# Editing an antibody Fv against cuticular protein 47Eg

The target is cuticular protein 47Eg from Drosophila melanogaster.

Target sequence: NEDANVLRAEQQVNVDGFAYAVELDNSVNVQQKGDLNGEEWVVKGSQSWTSPENVPVSIQYIADANGYQVVSANPPLPTPPPIPEAIQRSLEYIAAHPPSQ

Starting Fv: VH: QVQLVQSGAEVKKPGSSVKVSCKASGGTLSNYAIHWVRQAPGQGLEWMGEIVPTVGHTDYNQRFKGRVTITADESTSTAYMELSSLRSEDTAVYYCARGTFLFISSDFDIWGQGTLVTVSS VL: DIVMTQTPLSLSVTPGQPASISCRSSQSLTLTFFPRTLHWYLQKPGQSPQLLIYEVSNRASGVPDRFSGSGSGTDFTLKISRVEAEDVGVYYCMQDLLSPDTFGQGTKLEIK

In silico complex, binder last:
């Protein structure tokens, strides 16, 4: 995953929110948006890929004041997943660049 | 087929609170968001907020600033909306609606029948 | 908040004739391969709203093909190719790109 190439990338950034989509050549697709709800950011995201066994995998998540939580996973996950790197980078970017920018 | 069944009409005095229930029949709330939308008489639709019951996420329209609380009980497949400090302007039909959880886009594919809340002295 | 502006607010149509309803957003709602966050609802007299068109152009289950949606950026259109008596009601566009979700003012469709 670290060496995958970007096939498509798209973003829209506004004062009150952002939307972001990336497709990689290794079947990874990430779609995510963030909204400023009052004074706190809420990030909602979807990530999908095809496993080495050719099984489609998808997760949907929310990252907010309560942290990162998986809302849906298909196939079901045996343990809570780690925070996706794209989400971690988005959270770090938002913390470093307050919404008024 | 999943249906959203809401509690019955209520008449309330200004300054009181109302709590409207929304029960999913023939299905669960798992993997869905429940939204609340109101409609004052002769007026359009106004989004009030949402809950994602499986994780407890809520989001509120800031126009209601602290007067709305949305909760859910997964064991009974029921969501609730409580509106406090009622005013005459809060007289409206209150709808719950299910959003297909493609987290980025929430089209409301199933709506409850609506609950009339009348605020009068 | 993203403001959604519908025109016209009222429309009187002879059965069998086409109808067109415009919805304009105060901010762009479109990315190329991102789910489009503009939806249309119909509220028939005395009923709850029902989903009509989702993500700009997709008809909800059971919606006749005489209904179509189009648009991009800030300008979106709902078209009915041949209006029927059962189409009366109020049509609302809605965006959910940014919180809070917001609706247009509604367009009341009546039969002449």
């Amino acid at each position: 995953n670290e060496d995958a190439n970007v096939l498509r990338a798209e973003q829209q950034v506004n004062v009150d929110g952002f939307a972001y989509a990336v497709e990689l050549d290794n079947s990874v697709n990430v779609q995510q948006k963030g909204d400023l709800n009052g004074e706190e950011w809420v990030v909602k995201g979807s990530q999908s890929w095809t496993s080495p066994e050719n099984v489609p995998v998808s997760i949907q998540y929310i990252a907010d004041a309560n942290g990162y939580q998986v809302v849906s996973a298909n196939p079901p996950l045996p343990t809570p997943p780690p925070i996706p790197e794209a989400i971690q980078r988005s959270l770090e970017y938002i913390a470093a660049h307050p919404p008024s920018q | 087929q999943v249906q959203l069944v809401q509690s019955g009409a209520e008449v309330k005095k200004p300054g009181s609170s109302v709590k409207v229930s929304c029960k999913a029949s023939g299905g669960t709330l798992s993997n869905y968001a429940i939204h609340w939308v109101r409609q004052a008489p002769g007026q359009g639709l106004e989004w009030m907020g949402e809950i994602v019951p499986t994780v407890g996420h809520t989001d509120y329209n800031q126009r209601f600033k602290g007067r709305v609380t949305i909760t859910a009980d997964e064991s009974t497949s029921t969501a609730y909306m409580e509106l406090s400090s009622l005013r005459s302007e809060d007289t409206a039909v209150y709808y719950c609606a299910r959003g297909t959880f493609l987290f980025i886009s929430s089209d409301f594919d199933i709506w409850g029948q609506g609950t009339l809340v009348t605020v009068s002295s | 908040d993203i403001v959604m502006t519908q025109t016209p607010l009222s429309l009187s149509v002879t059965p069998g004739q086409p109808a067109s309803i415009s919805c304009r957003s105060s901010q762009s709602l479109t990315l190329t391969f991102f789910p489009r966050t503009l939806h249309w609802y119909l509220q028939k007299p005395g009923q709850s709203p029902q989903l009509l068109i989702y993500e700009v152009s997709n008809r909800a289950s059971g919606v006749p093909d005489r209904f179509s949606g189009s648009g991009s950026g800030t300008d979106f259109t709902l078209k009915i190719s041949r209006v029927e008596a059962e189409d009366v009601g109020v049509y609302y566009c809605m965006q959910d790109l940014l919180s809070p979700d917001t609706f247009g003012q509604g367009t009341k469709l009546e039969i002449k």

All structures and binding changes here come from computer predictions, and none has been measured.

## H:Leu103, H:Val104 and L:Glu32

Leucine in place of H:Phe103, valine in place of H:Ile104 and glutamate in place of L:Thr32 leave predicted binding about the same. (H: and L: mark the heavy and light chains, each numbered sequentially; target residues have no prefix.)

In CDR-H3, H:Leu103 shifts from Gly45 and Ser46 toward Tyr61, Ile62 and Val71, gaining a backbone hydrogen bond to Gln60, while H:Val104 loses one to Lys33. L:Glu32 brings a like charge near Glu10. Gains and losses may cancel, and the starting Fv remains the parent, the best design so far.

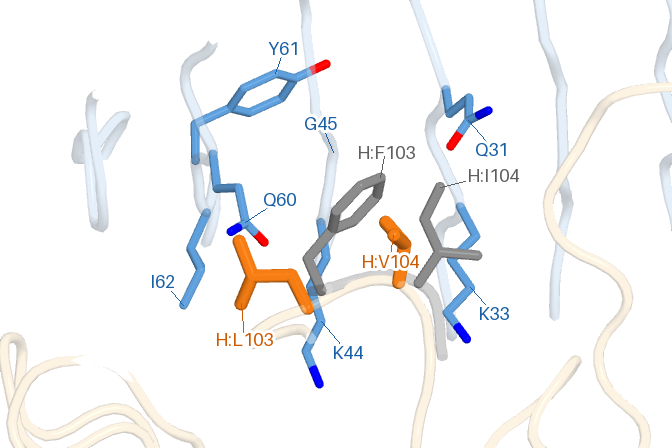
Edits to H:Leu103 and H:Val104 near Lys33, Gln60 and Ile62, with old side chains gray, new ones orange and target residues blue. These views use one predicted model apiece and draw its polar contacts as dashes; the text counts only contacts that most of the models share.

## L:Leu34

With leucine in place of L:Phe34, the variant is predicted to bind much like the parent. The CDR-L1 ring lies across Ala19, Tyr20, Ala21 and Gln32, whereas leucine meets Ala21 and Gln31. A smaller hydrophobic group apparently suffices, but offers no gain and is not kept.

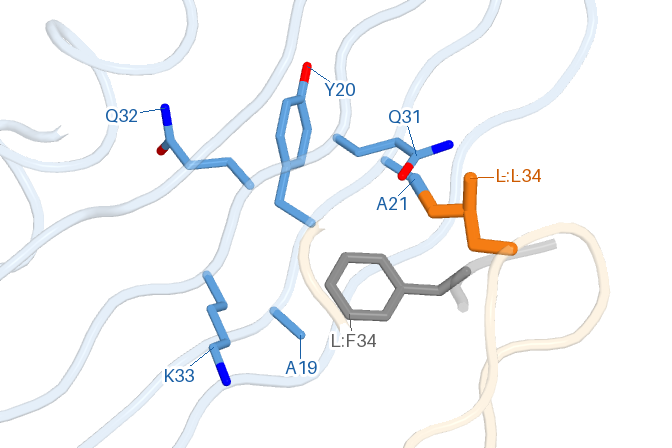
Leucine in place of L:Phe34, beside Ala19, Tyr20, Ala21 and Gln31.

## H:Ile52, L:Asn31 and L:Asp34

Together, isoleucine in place of H:Val52, asparagine in place of L:Leu31 and aspartate in place of L:Phe34 are predicted to destabilize the complex. In the parent, which stands, H:Val52 touches Ile62 and Val71, and both light-chain residues cover Ala19.

This variant cannot be placed reliably, so its contacts are unknown. Putting polar or charged groups over the target's alanines is plausibly costly, though no single edit can be blamed.

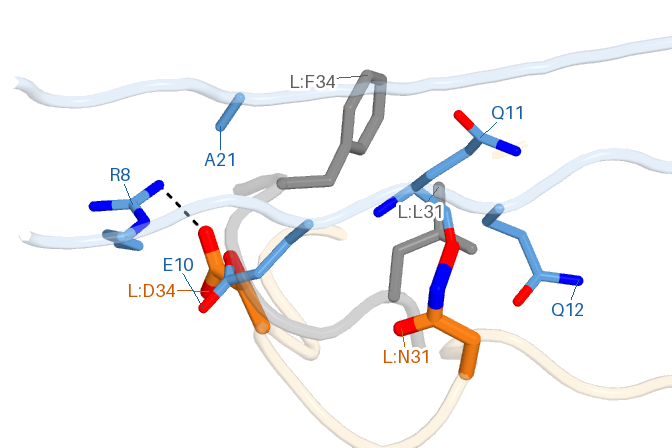
Edits to L:Asp34 and L:Asn31 near Arg8, Glu10 and Ala21, with the old binder overlaid on the new pose.

## H:Phe52, L:Phe31 and L:Asn32

Phenylalanine in place of both H:Val52 and L:Leu31, with asparagine in place of L:Thr32, is computed to be neutral. L:Phe31 extends to Gln11 and Gln12, but H:Phe52 loses Val71, and L:Asn32 holds Glu10 only through a backbone hydrogen bond. The larger rings seem merely to redistribute contact, and the parent is retained.

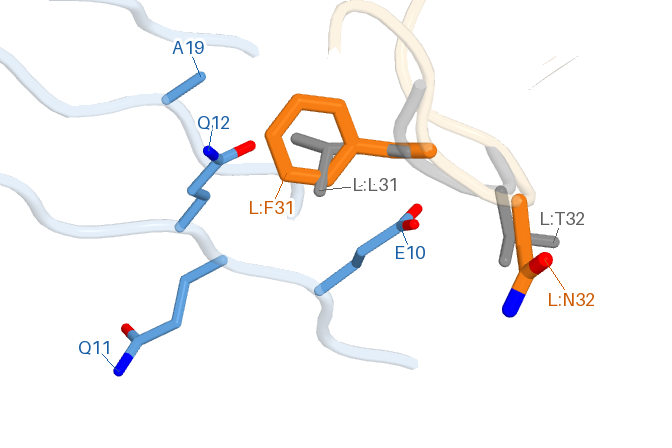
Edits to L:Phe31 and L:Asn32, with Glu10, Gln11, Gln12 and Ala19.

## H:Tyr55, H:Thr59 and L:Gln98

Tyrosine in place of H:Val55, threonine in place of H:Asp59 and glutamine in place of L:Leu98 are predicted to be tolerated, without benefit. The tyrosine adds contact with Ile62 and a hydrogen bond to Asp64, but H:His57 loses its own bond to that aspartate. H:Thr59 gives up the bond to Asn37, and L:Gln98 only grazes Gly17, where leucine rested. None is carried forward.

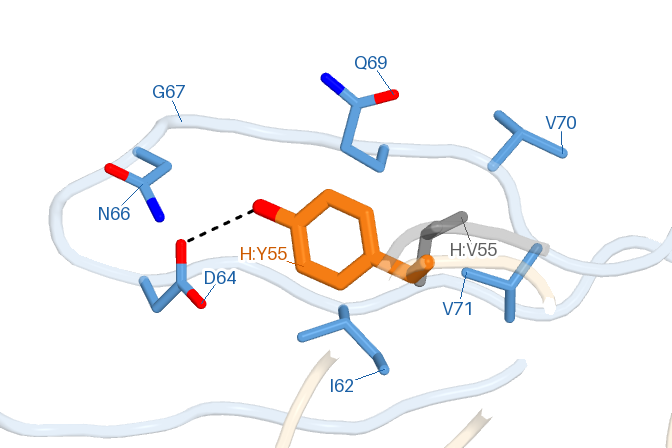
Tyrosine in place of H:Val55, among Ile62, Asp64, Gln69 and Val71.

## H:Leu103, L:Asn33 and L:Leu99

Predicted binding hardly moves with leucine in place of H:Phe103, asparagine in place of L:Phe33 and leucine in place of L:Ser99. H:Leu103 again finds Ile62 and Val71, and L:Leu99 preserves the backbone bond to Asp35. L:Asn33 surrenders the ring's broad coverage of Arg8 through Glu10, Ala21 and Val22. That loss might mask a gain elsewhere, but the parent stays.

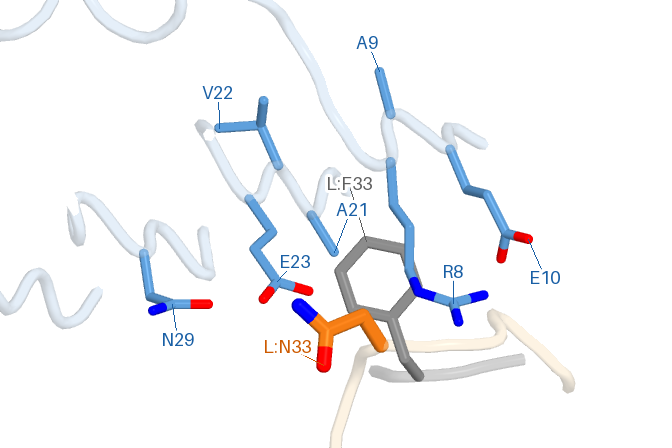
Asparagine in place of L:Phe33, near Arg8, Ala9, Glu10 and Ala21.

## H:Trp59

Tryptophan in place of H:Asp59 is computed to make little difference and is set aside. It trades a hydrogen bond to Asn37 for one to Asp35 and lies against Val42 and Lys44. Meanwhile, H:Val52 loses Ile62, and H:Val55 loses Gln69 and Val71, suggesting that CDR-H2 accommodates the bulky ring at the expense of existing packing.

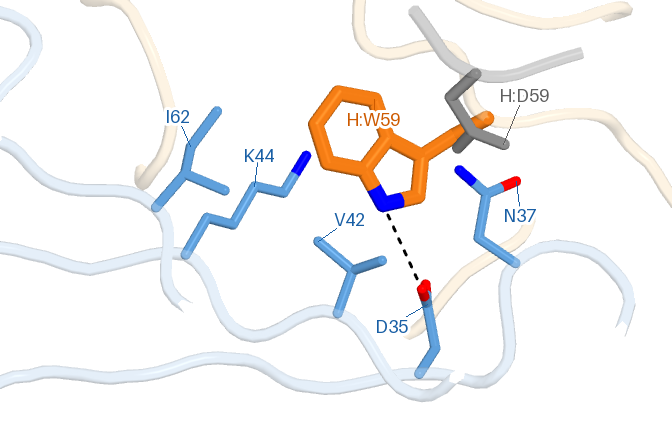
Tryptophan in place of H:Asp59, with Asp35, Asn37, Val42 and Lys44.

## H:Val104, L:His98 and L:Leu99

The variant with valine in place of H:Ile104, histidine in place of L:Leu98 and leucine in place of L:Ser99 is predicted to bind far better. It becomes the parent.

In CDR-L3, L:Leu98 contacted only Gly17. Histidine, whose ring can both pack and donate a hydrogen bond, also reaches Phe18 and bonds to Asp35. L:Leu99 keeps the backbone bond to Asp35 and extends to Asn37. H:Val104 rests against Lys33, and the unedited H:Asp59 exchanges its Asn37 bond for a salt bridge with Lys44.

The valine and leucine each appeared in neutral variants, which makes histidine a tempting explanation, but the gain belongs to the combination.

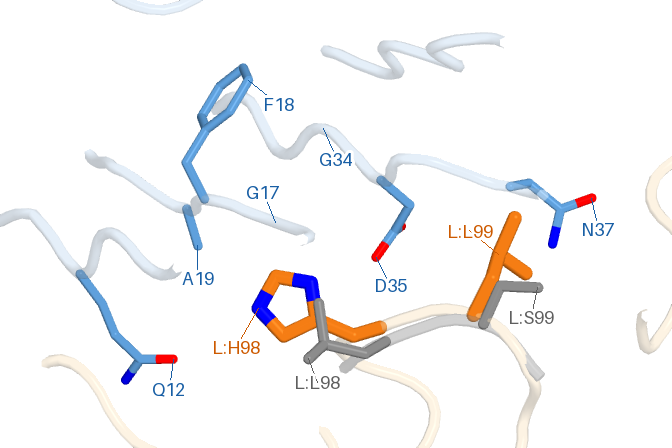
Edits to L:His98 and L:Leu99, beside Gly17, Phe18, Asp35 and Asn37.

## H:Asn102, H:Leu103 and L:Glu32

Asparagine in place of H:Leu102, leucine in place of H:Phe103 and glutamate in place of L:Thr32 are computed to be slightly favorable, and all pass into the new parent.

H:Phe103 had moved over to Gln31, Gln32 and Lys33. Leucine instead meets Tyr61, Ile62 and Val71 and forms a backbone bond to Gln60. This hydrophobic fit may outweigh two losses: H:Asn102 withdraws from Gly45 and Ser46, and L:Glu32 lacks threonine's side-chain bond to Glu10.

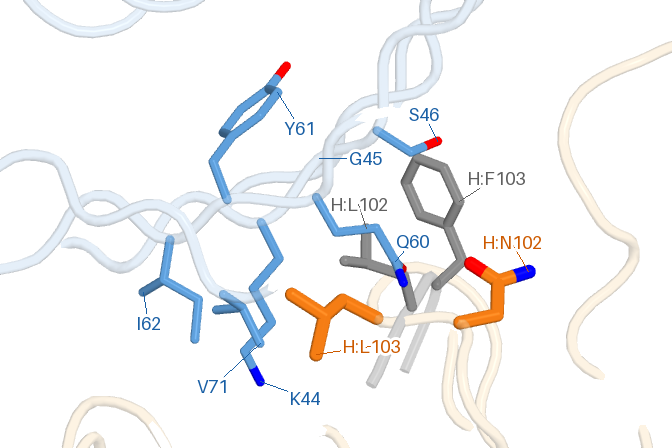
Edits to H:Leu103 and H:Asn102, near Gly45, Gln60, Ile62 and Val71.

## H:Phe103, L:Ala56 and L:Phe98

Phenylalanine in place of both H:Leu103 and L:His98, plus alanine in place of L:Val56, is computed to be slightly unfavorable and is dropped. L:Phe98 still covers Gly17 and Phe18, but its ring cannot hydrogen-bond to Asp35, and H:Phe103 leaves Ile62 and Val71. Either could matter. Neither L:Val56 nor L:Ala56 consistently touches the target, so contacts say nothing about that edit.

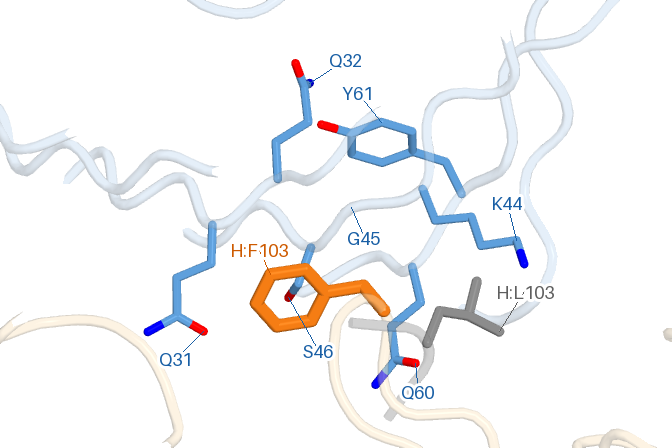
Phenylalanine in place of H:Leu103, with Gln31, Gln32, Gly45 and Gln60.

## H:Phe103, L:Leu98 and L:Thr99

With phenylalanine in place of H:Leu103, leucine in place of L:His98 and threonine in place of L:Leu99, the Fv is predicted to bind worse. L:Leu98 only brushes Gly17 and Asp35, and H:Phe103 lacks the Tyr61 and Ile62 contacts. L:Thr99 adds a hydrogen bond to Asp35 but loses leucine's packing there and on Asn37. The new bond apparently cannot compensate, and the parent holds.

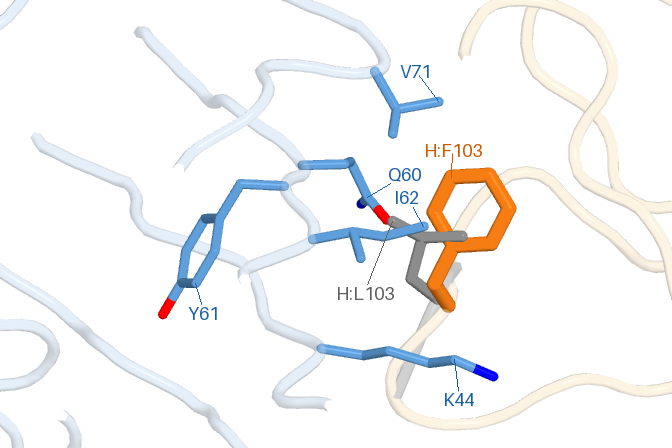
Phenylalanine in place of H:Leu103, with Lys44, Gln60, Ile62 and Val71.

## H:Pro101, L:Asn33 and L:Phe98

Combining proline in place of H:Phe101, asparagine in place of L:Phe33 and phenylalanine in place of L:His98 is predicted to be damaging, so the parent is unchanged. Proline loses a backbone bond to Gln60. L:Asn33 bonds to Glu10 but uncovers Ala9 and Ala21, and L:Phe98 again forfeits the Asp35 bond. This variant alone cannot show which loss matters.

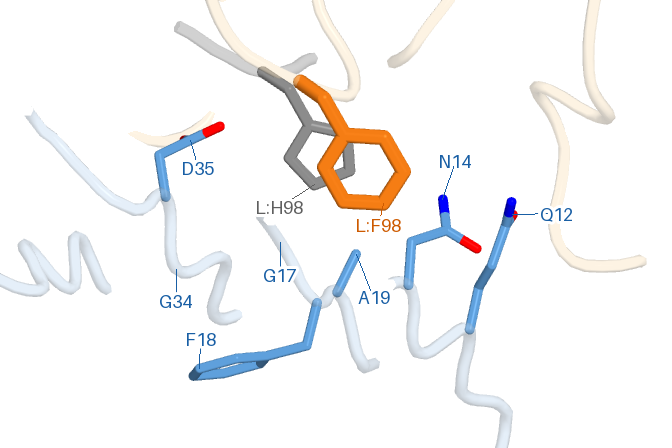
Phenylalanine in place of L:His98, among Gln12, Asn14, Gly17, Phe18 and Asp35.

## L:Lys99

Lysine in place of L:Leu99 is predicted to destabilize the complex and is discarded. Although it keeps the contacts with acidic Asp35, it loses Asn37 and puts positive charge near Lys33 and Lys44. The salt bridge from H:Asp59 to Lys44 also disappears. Charge repulsion is a likely cause.

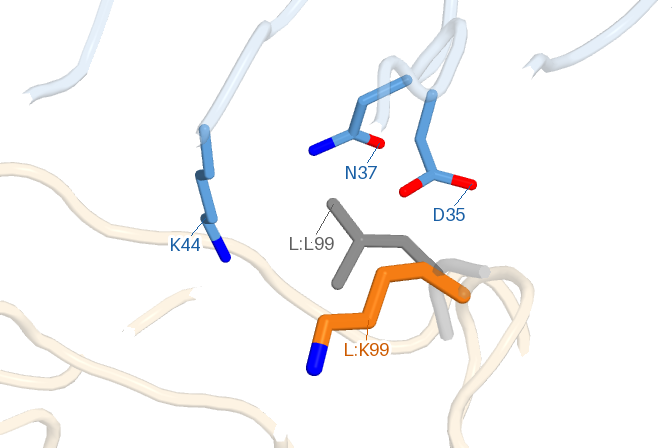
Lysine in place of L:Leu99, beside Asp35, Asn37 and Lys44.

## H:Pro101

On its own, proline in place of H:Phe101 is predicted to be slightly advantageous and is kept. It gives up the Gln60 backbone bond and the Ser72 contact, while H:Thr54 gains Val71 and H:Leu103 loses Tyr61. These contacts do not explain the gain; proline may restrict the loop to a suitable shape. The earlier proline variant therefore probably suffered from its light-chain edits.

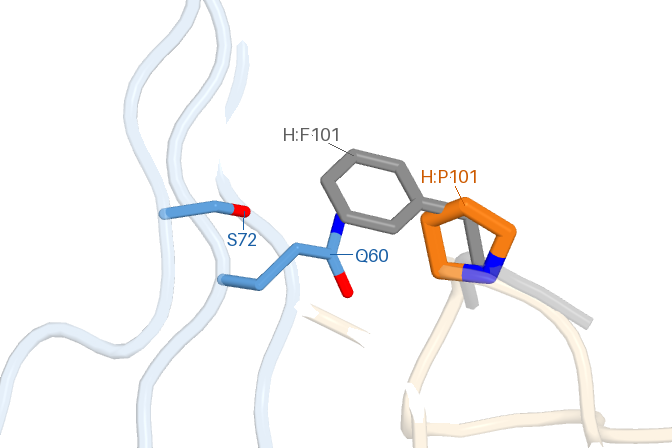
Proline in place of H:Phe101, near Gln60 and Ser72.

## The final design and what the target favors

This last variant is the best overall, and is predicted to bind far better than the starting Fv. It carries H:Pro101, H:Asn102, H:Leu103, H:Val104, L:Glu32, L:His98 and L:Leu99.

Final Fv: VH: QVQLVQSGAEVKKPGSSVKVSCKASGGTLSNYAIHWVRQAPGQGLEWMGEIVPTVGHTDYNQRFKGRVTITADESTSTAYMELSSLRSEDTAVYYCARGTPNLVSSDFDIWGQGTLVTVSS VL: DIVMTQTPLSLSVTPGQPASISCRSSQSLTLEFFPRTLHWYLQKPGQSPQLLIYEVSNRASGVPDRFSGSGSGTDFTLKISRVEAEDVGVYYCMQDLHLPDTFGQGTKLEIK

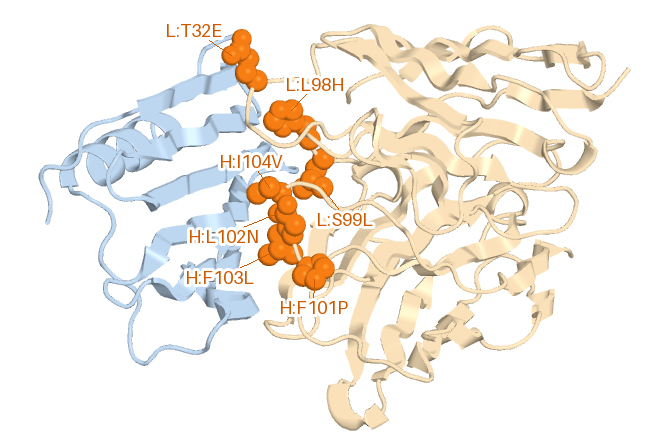
The final complex, with the target pale blue, the binder pale orange and side chains that differ from the start as orange spheres.

The predictions favor a binder that covers the target's strands with close packing and backbone hydrogen bonds. In CDR-L3, they favor L:His98, which both touches Gly17 and Phe18 and bonds to Asp35, beside an uncharged, hydrophobic L:Leu99. In CDR-H3, they favor H:Pro101 and, within combined edits, aliphatic side chains: H:Leu103 against Ile62 and Val71, and H:Val104 against Gln31 and Gly45.

Much of the modelled interface rests on original residues. L:Phe33 and L:Phe34 give hydrophobic cover around Ala21, although leucine can replace the latter. H:Val52 and H:Val55 meet Val71, H:His57 bonds to Asp64, and acidic H:Glu50 and H:Asp59 pair with Lys44. Variants with larger rings in CDR-H2 bring no predicted gain.

The predictions argue most directly against positive charge in place of L:Leu99. From combined edits, they also caution against replacing L:His98, or making L:Leu31 and L:Phe34 polar together.